Biochemist: One residue stands out on this target, the DUF1858 domain-containing protein from Archaeoglobus: an arginine whose long, charged side chain sits close to greasy leucine and methionine. A binder there has to handle charge and oil side by side. Here are the two chains we start from.
Target sequence: MVAISDLRGLSLPEALGGIVEAIENVEVGEQVQFVLDSDADVEAITTHLSEYAECSAEKGDRFILLKVTKRAEFKADEEEEFRIDENTNVGRLIERYPEATEILASYGFTPLRNPVLRKTLAKTITLGRAKMLKKLSDEEFEEMLRKLRELRG
Starting binder, an 89-residue minibinder: SISEAIREIDRLLEYVRGMNFKKAKKQLKKVKRLVEGLTKDLSPDMIEGLALMLQNAIYIIETEPSPVKIYFKVKRIAKMVKGILKANQ

The two are predicted to dock like this:
Amino acid sequence: MVAISDLRGLSLPEALGGIVEAIENVEVGEQVQFVLDSDADVEAITTHLSEYAECSAEKGDRFILLKVTKRAEFKADEEEEFRIDENTNVGRLIERYPEATEILASYGFTPLRNPVLRKTLAKTITLGRAKMLKKLSDEEFEEMLRKLRELRG
Amino acid sequence: SISEAIREIDRLLEYVRGMNFKKAKKQLKKVKRLVEGLTKDLSPDMIEGLALMLQNAIYIIETEPSPVKIYFKVKRIAKMVKGILKANQ
Repeated sequence: MVAISDLRGLSLPEALGGIVEAIENVEVGEQVQFVLDSDADVEAITTHLSEYAECSAEKGDRFILLKVTKRAEFKADEEEEFRIDENTNVGRLIERYPEATEILASYGFTPLRNPVLRKTLAKTITLGRAKMLKKLSDEEFEEMLRKLRELRG
Repeated sequence: SISEAIREIDRLLEYVRGMNFKKAKKQLKKVKRLVEGLTKDLSPDMIEGLALMLQNAIYIIETEPSPVKIYFKVKRIAKMVKGILKANQ
């Protein structure tokens, strides 16, 4: 259902958050509409949303009507393919190569032995982030990558 | 307590919704400390895993230039941590 939400009286961050929450829950191609203060910074809102939505503003007497059409889903880094480098999503790596769990655990990621954390923690991090979180040296990280790449055969 | 950590995650989600990332970062640190104290309720590996998730969210706020990407990534982490905590009540 197309909804019109009143965002008047909100700061720029608060209004942007409301818009993002609304378009998060609709399909690509759908439009949602917002009532903004007549002095709202529509250009800033449009710029922040440009990767994800198209914005069209119509000025009324005492307000701006902002029409926001979703054009792309909000994707996390978890879309990485079968490459094994710093951008590889740990969750997808483990799904493809279950043996990666023990290699990662040997470098300090022992929580990954827990299946719940394999479904949560692992999906939220890349190998590069894992390096930062466990403070691996460059040498340790390159050694880990080499072992993981061997899983490809 | 687990209940206290859950309430503080709800406050974190409010800050994320308003894109108040300064308060969200402070709140993430508070939740991390609460989780690290759940030694009677959670295994050491679970505590470390949750703490790593929360620390990752802090890094996202510090390094990601897009407020929209921060919103999605931190909200997702917060909901995952909340879900795990609820499952262990």

Structural biologist: That arginine is the target's Arg129. The binder's third helix faces it with Asn56 and Tyr59, while the fourth helix runs from the target's Leu16 and His48 to Val116 and Thr120. One caution: nothing here has been tested at the bench, and both the structures and the effects on binding are model predictions.

Biochemist: First round, on the starting design as the baseline. What happens to binding in the G49V plus I77T variant?

Structural biologist: It likely goes down. Binder Gly49, on helix 3, only grazes the target's Pro111, Leu117 and Leu121, and Val49 finds no steady contact at all. On helix 4, Ile77 rests against the target's Thr124, and Thr77 loses that. Threonine is smaller and more polar than isoleucine, which may contribute, but the pair can't be separated. The baseline stays.

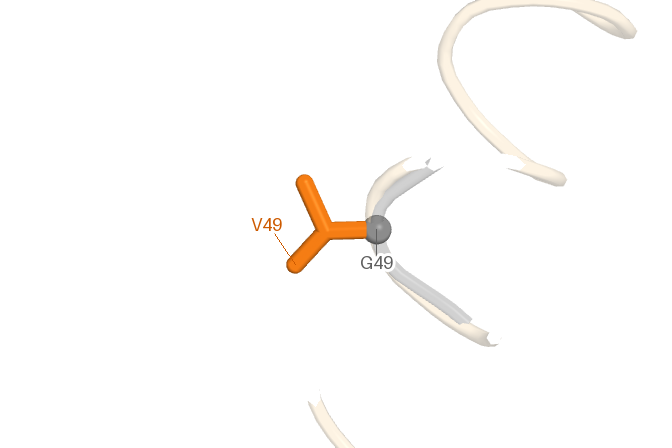
Close-up of G49V, with the old binder laid onto the new pose, the old side chain gray and the new one orange; no target residue is close enough to be drawn. Here and below, any dashes link polar atoms that lie close in one sampled model; the description keeps to bonds found in a majority of the models.

Biochemist: Next, N56W with K75L. Does that make the binder bind the target better?

Structural biologist: No, the prediction is much worse binding. Asn56 hydrogen-bonds to the backbone of the target's Thr124 and to Arg129, and Lys75 on helix 4 forms a salt bridge with the target's Glu24. Neither Trp56 nor Leu75 can make those same polar links, a plausible reason for the drop. The model doesn't place the new complex reliably, so its contacts can't be read. The baseline is unchanged.

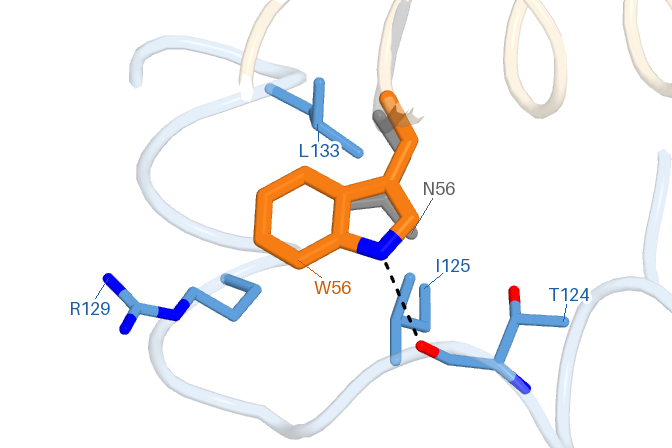
Close-up of N56W, with the target's Thr124, Ile125, Arg129 and Leu133.

Biochemist: I'm worried L52A might wreck binding. Should I be?

Structural biologist: Yes, binding is predicted to worsen badly. Leu52, mid-helix 3, nestles against the target's Leu121 and Leu133, and Ala52 merely brushes them. The likeliest reason is lost greasy surface, since alanine is so much smaller. This mutation stands alone, so the fall belongs to it. Nearby, Lys73 also loses its salt bridge with the target's Asp77. We keep Leu52.

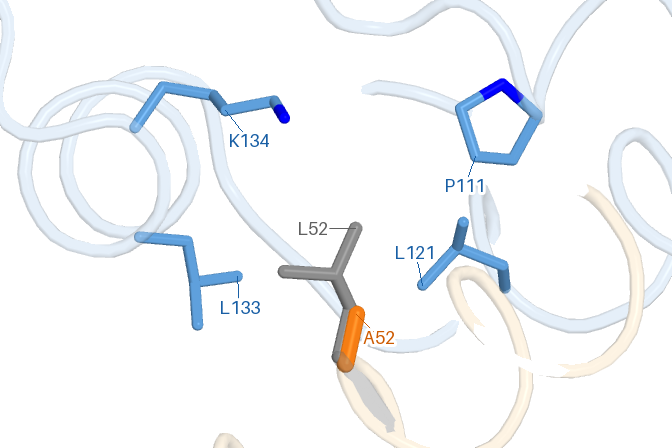
Close-up of L52A, with the target's Pro111, Leu121, Leu133 and Lys134.

Biochemist: What's the binding outcome of G49L together with P67Y?

Structural biologist: A large reduction, by the model's reckoning. Leu49 trades Gly49's light contacts for an equally light one with the target's Thr120. Tyr67, at the start of helix 4, still touches the target's Leu16 and His48, as Pro67 does. Elsewhere, Met53 loses Leu121 and Ile84 loses Val116. Perhaps the bulkier side chains disturb their surroundings, but which one matters is unknown. Neither is carried forward.

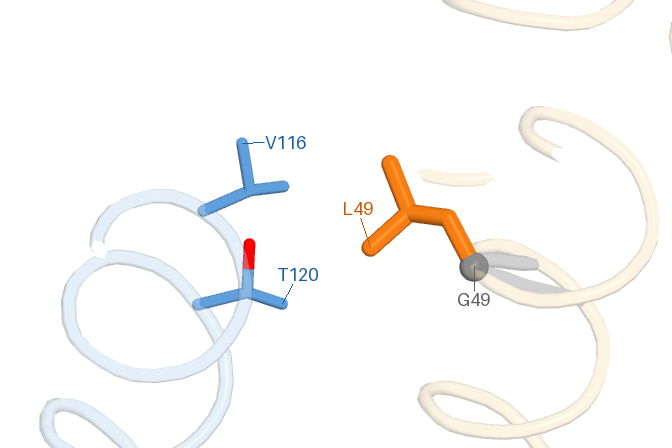
Close-up of G49L, with the old binder laid onto the new pose and the target's Val116 and Thr120.

Biochemist: Predict the consequence of E48D plus F72W for target engagement.

Structural biologist: Probably stronger engagement. Asp48 keeps what Glu48 has on helix 3: contact with the target's Pro111 and a salt bridge with Lys134. On helix 4, Phe72 touches the target's Val20, Glu24 and Phe74; Trp72 keeps Phe74 and swaps the others for Lys75 and Ala76. Tryptophan's larger aromatic surface may suit that loop, though the two mutations arrive together. Both join the baseline.

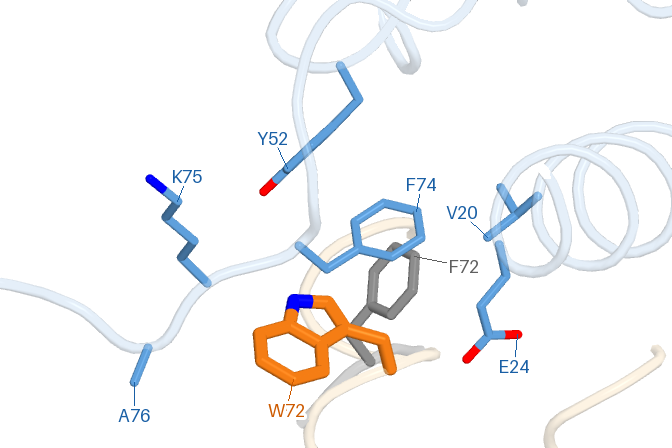
Close-up of F72W, with the target's Val20, Glu24, Tyr52, Phe74, Lys75 and Ala76.

Biochemist: On that new baseline, what happens to binding in the Y59R variant?

Structural biologist: It likely goes down, and by a lot. Tyr59 on helix 3 lies across the target's Arg129, Met132 and Leu133. Arg59 still reaches Arg129 and Met132 but loses Leu133, and it sets one positive charge near another. That repulsion is the probable cause. Tyr59 stays.

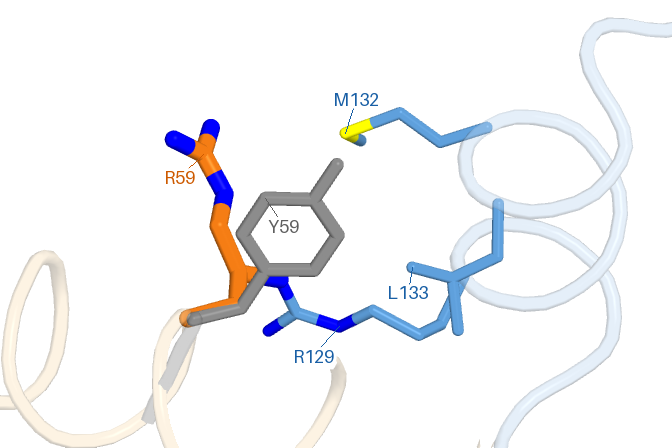
Close-up of Y59R, with the target's Arg129, Met132 and Leu133.

Biochemist: Does I60T with Y71W make the binder bind the target better?

Structural biologist: Yes, binding is predicted to go up. Ile60 on helix 3 only skims the target's Arg129, whereas Thr60 hydrogen-bonds to it. On helix 4, Tyr71 touches Val20 and Glu21 and hydrogen-bonds to Glu24. Trp71 gives up that bond but covers Val20, Glu21, Glu24 and Phe74. A polar partner for the arginine and a broader aromatic face could both help; their shares are unknown. Both enter the baseline.

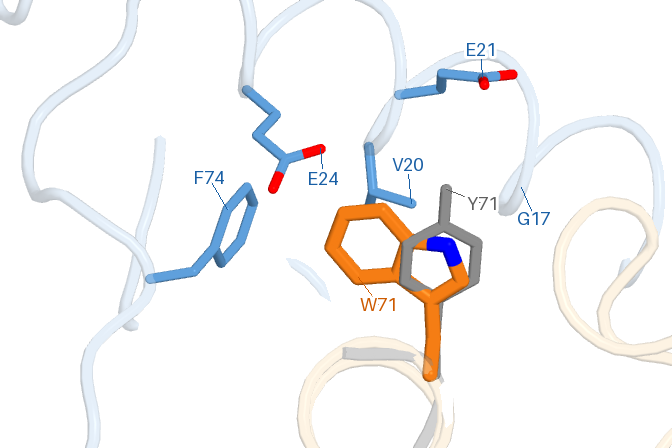
Close-up of Y71W, with the target's Gly17, Val20, Glu21, Glu24 and Phe74.

Biochemist: I'm worried I84N might wreck binding. Should I be?

Structural biologist: Yes, a steep loss is predicted. Ile84, near the end of helix 4, sits against the target's Val116 and Thr120. Asn84 hydrogen-bonds to Thr120 but no longer covers Val116. A polar side chain is probably a poor replacement for a greasy one beside that valine. The baseline keeps Ile84.

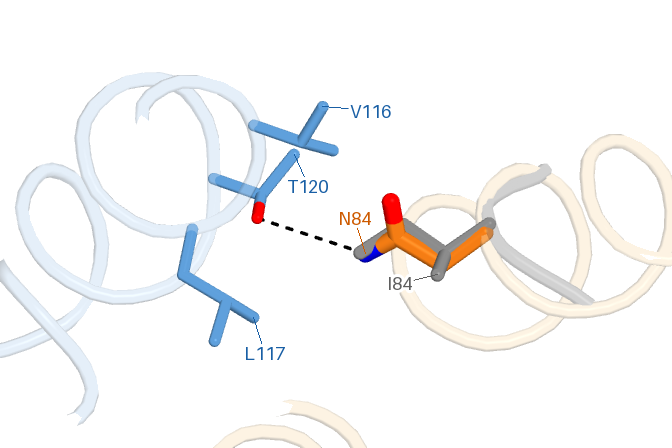
Close-up of I84N, with the target's Val116, Leu117 and Thr120.

Biochemist: What's the binding outcome of P67V plus I84Y?

Structural biologist: A large predicted reduction. Val67 keeps the target's His48 but loses Leu16. Tyr84 looks good on paper: it still touches Val116 and Thr120 and adds hydrogen bonds to Thr120 and to Val116's backbone. Yet Asp45, over on helix 3, loses its contacts with the target's Thr110 and Pro111. That loss may outweigh the new bonds, though the pair hides which change is responsible. The baseline holds.

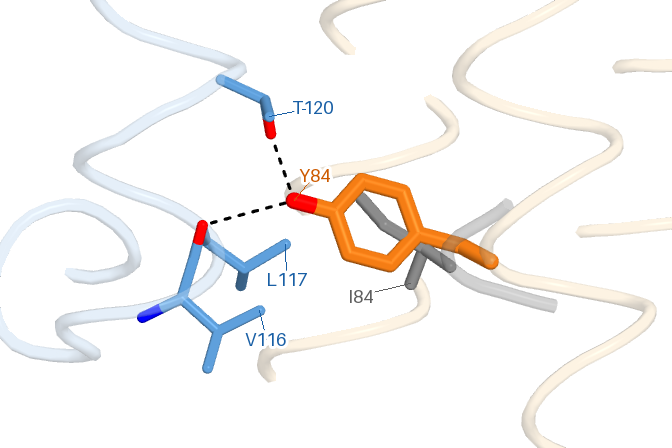
Close-up of I84Y, with the target's Val116, Leu117 and Thr120.

Biochemist: Predict the consequence of M80H for target engagement.

Structural biologist: Probably weaker engagement. Met80 on helix 4 spans the target's Thr120 and Thr124, and His80 holds only Thr120. Histidine is more polar and less flexible than methionine, which may be why it covers less. Asn56 also loses its hydrogen bond to the Thr124 side chain. Met80 remains.

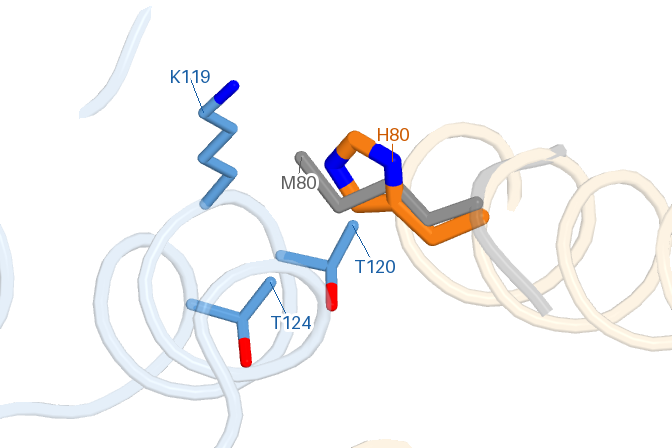
Close-up of M80H, with the target's Lys119, Thr120 and Thr124.

Biochemist: What happens to binding in the G18P variant? I mean the binder's Gly18, on helix 1.

Structural biologist: It likely goes down sharply. Gly18 only grazes the target's Pro13 and Glu14, while Pro18 sits more firmly on Glu14. So local contact isn't the problem. Proline is a poor fit within many helices, so strain in the binder itself is a reasonable suspicion. Lys73 also ends up near Arg129, positive beside positive. Gly18 stays.

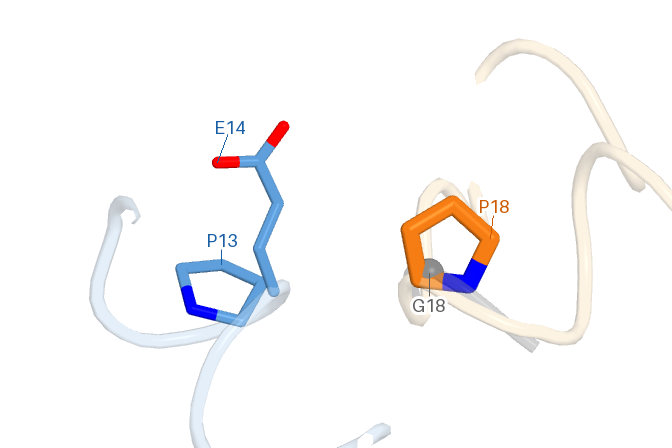
Close-up of G18P, with the target's Pro13 and Glu14.

Biochemist: Does R17E with I84T make the binder bind the target better?

Structural biologist: No, it's predicted to bind much worse. Arg17 on helix 1 pairs with the target's Glu21, and Glu17 has no steady contact there; two acids would be expected to repel. Thr84 just brushes Val116 and Thr120. The whole binder shifts, and Met19 loses Leu16, Gly17 and Val20. The two effects can't be split. The baseline is untouched.

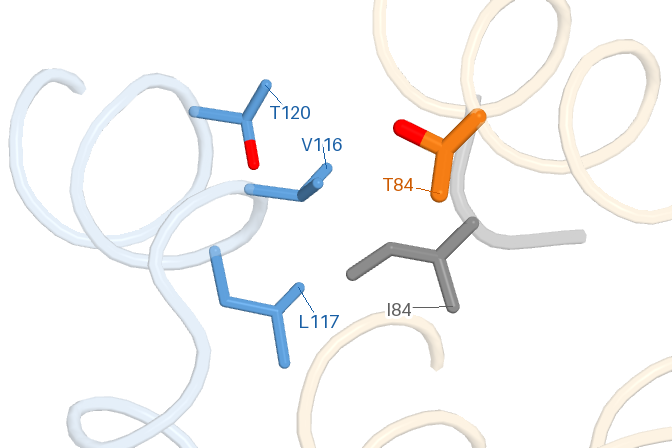
Close-up of I84T, with the target's Val116, Leu117 and Thr120.

Biochemist: I'm worried Y59F plus M80Q might wreck binding. Should I be?

Structural biologist: Yes, a heavy loss is predicted. Phe59 keeps all of Tyr59's neighbors: Arg129, Met132 and Leu133. Gln80, like His80 before it, keeps Thr120 and drops Thr124. Glutamine's polarity may be a handicap there, but losing the tyrosine hydroxyl could matter too, and this round can't tell them apart. Neither is kept.

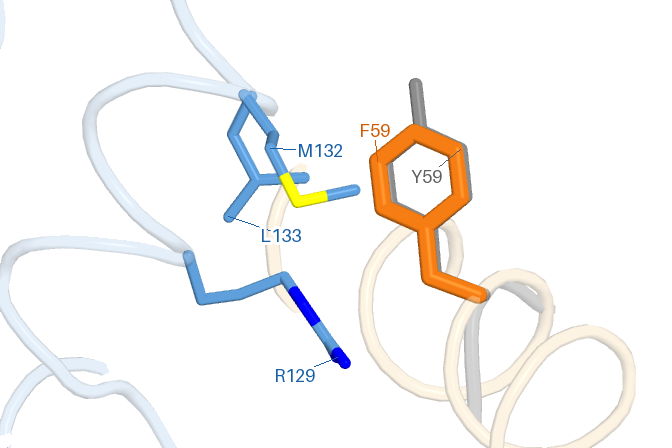
Close-up of Y59F, with the target's Arg129, Met132 and Leu133.

Biochemist: What's the binding outcome of T63A?

Structural biologist: An improvement, according to the model, and a puzzling one. Thr63 on helix 3 hydrogen-bonds to the target's Arg129, while Ala63 only skims it. Asn56 also loses some contact with that arginine, though its hydrogen bonds remain. The listed contacts don't explain the gain. Ala63 joins the baseline.

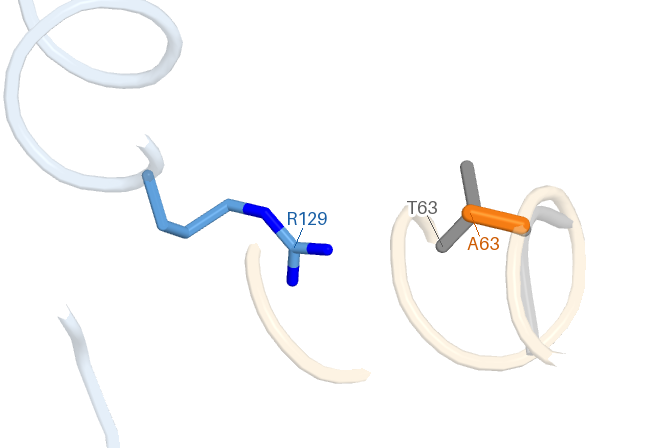
Close-up of T63A, with the target's Arg129.

Biochemist: Predict the consequence of N56F plus I84A for target engagement.

Structural biologist: Probably much weaker engagement. Phe56 touches Thr124, Ile125 and Arg129 but has none of Asn56's hydrogen bonds to Thr124 and Arg129. Ala84 loses Val116 and Thr120 altogether. Missing polar links and missing greasy surface are both plausible causes, with no way to apportion them. The baseline stands.

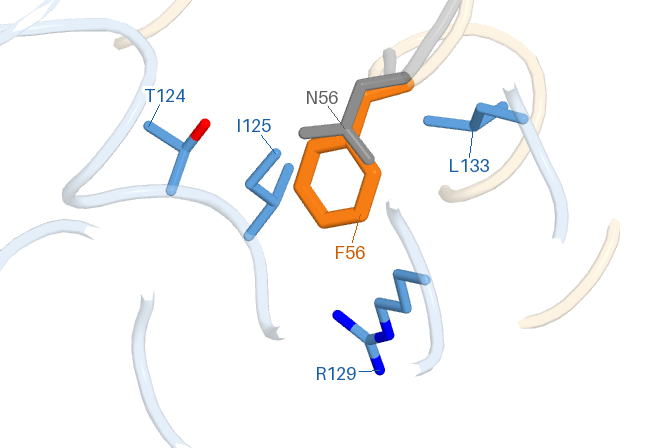
Close-up of N56F, with the target's Thr124, Ile125, Arg129 and Leu133.

Biochemist: So where does that leave us?

Structural biologist: The best design is the baseline carrying E48D, F72W, I60T, Y71W and T63A. It's predicted to bind far better than the starting binder.
Final binder: SISEAIREIDRLLEYVRGMNFKKAKKQLKKVKRLVEGLTKDLSPDMIDGLALMLQNAIYTIEAEPSPVKIWWKVKRIAKMVKGILKANQ

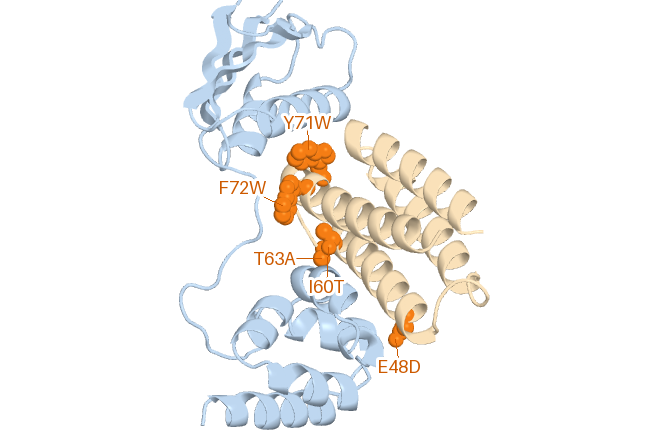
The whole final complex, with the target pale blue, the binder pale orange and the side chains that differ from the start shown as orange spheres.

Biochemist: What does this target want from a binder?

Structural biologist: The predictions favor greasy side chains at two places. Leu52 fills the space by Leu121 and Leu133, and alanine alone there is costly. Ile84 covers Val116 and Thr120; asparagine alone is costly, and threonine, alanine and tyrosine each appear in losing pairs. Met80 looks best left as methionine, since histidine alone hurts.

Around Arg129, they favor Tyr59 and avoid a second positive charge; phenylalanine there remains unresolved. Asn56 looks worth keeping for its hydrogen bonds, although both aromatic replacements were tried only alongside other mutations. Thr60 adds a polar contact, but Ala63 warns that more hydrogen bonds to this arginine aren't always better.

By Val20 and Phe74, tryptophans at 71 and 72 look favorable, each with the caveat that it came with a partner. Acids belong near Lys134, as at position 48, and Arg17 suits Glu21. Finally, the predictions advise against proline at binder position 18, and give no encouragement to enlarging Gly49 or replacing Pro67, though those last two were never tested alone.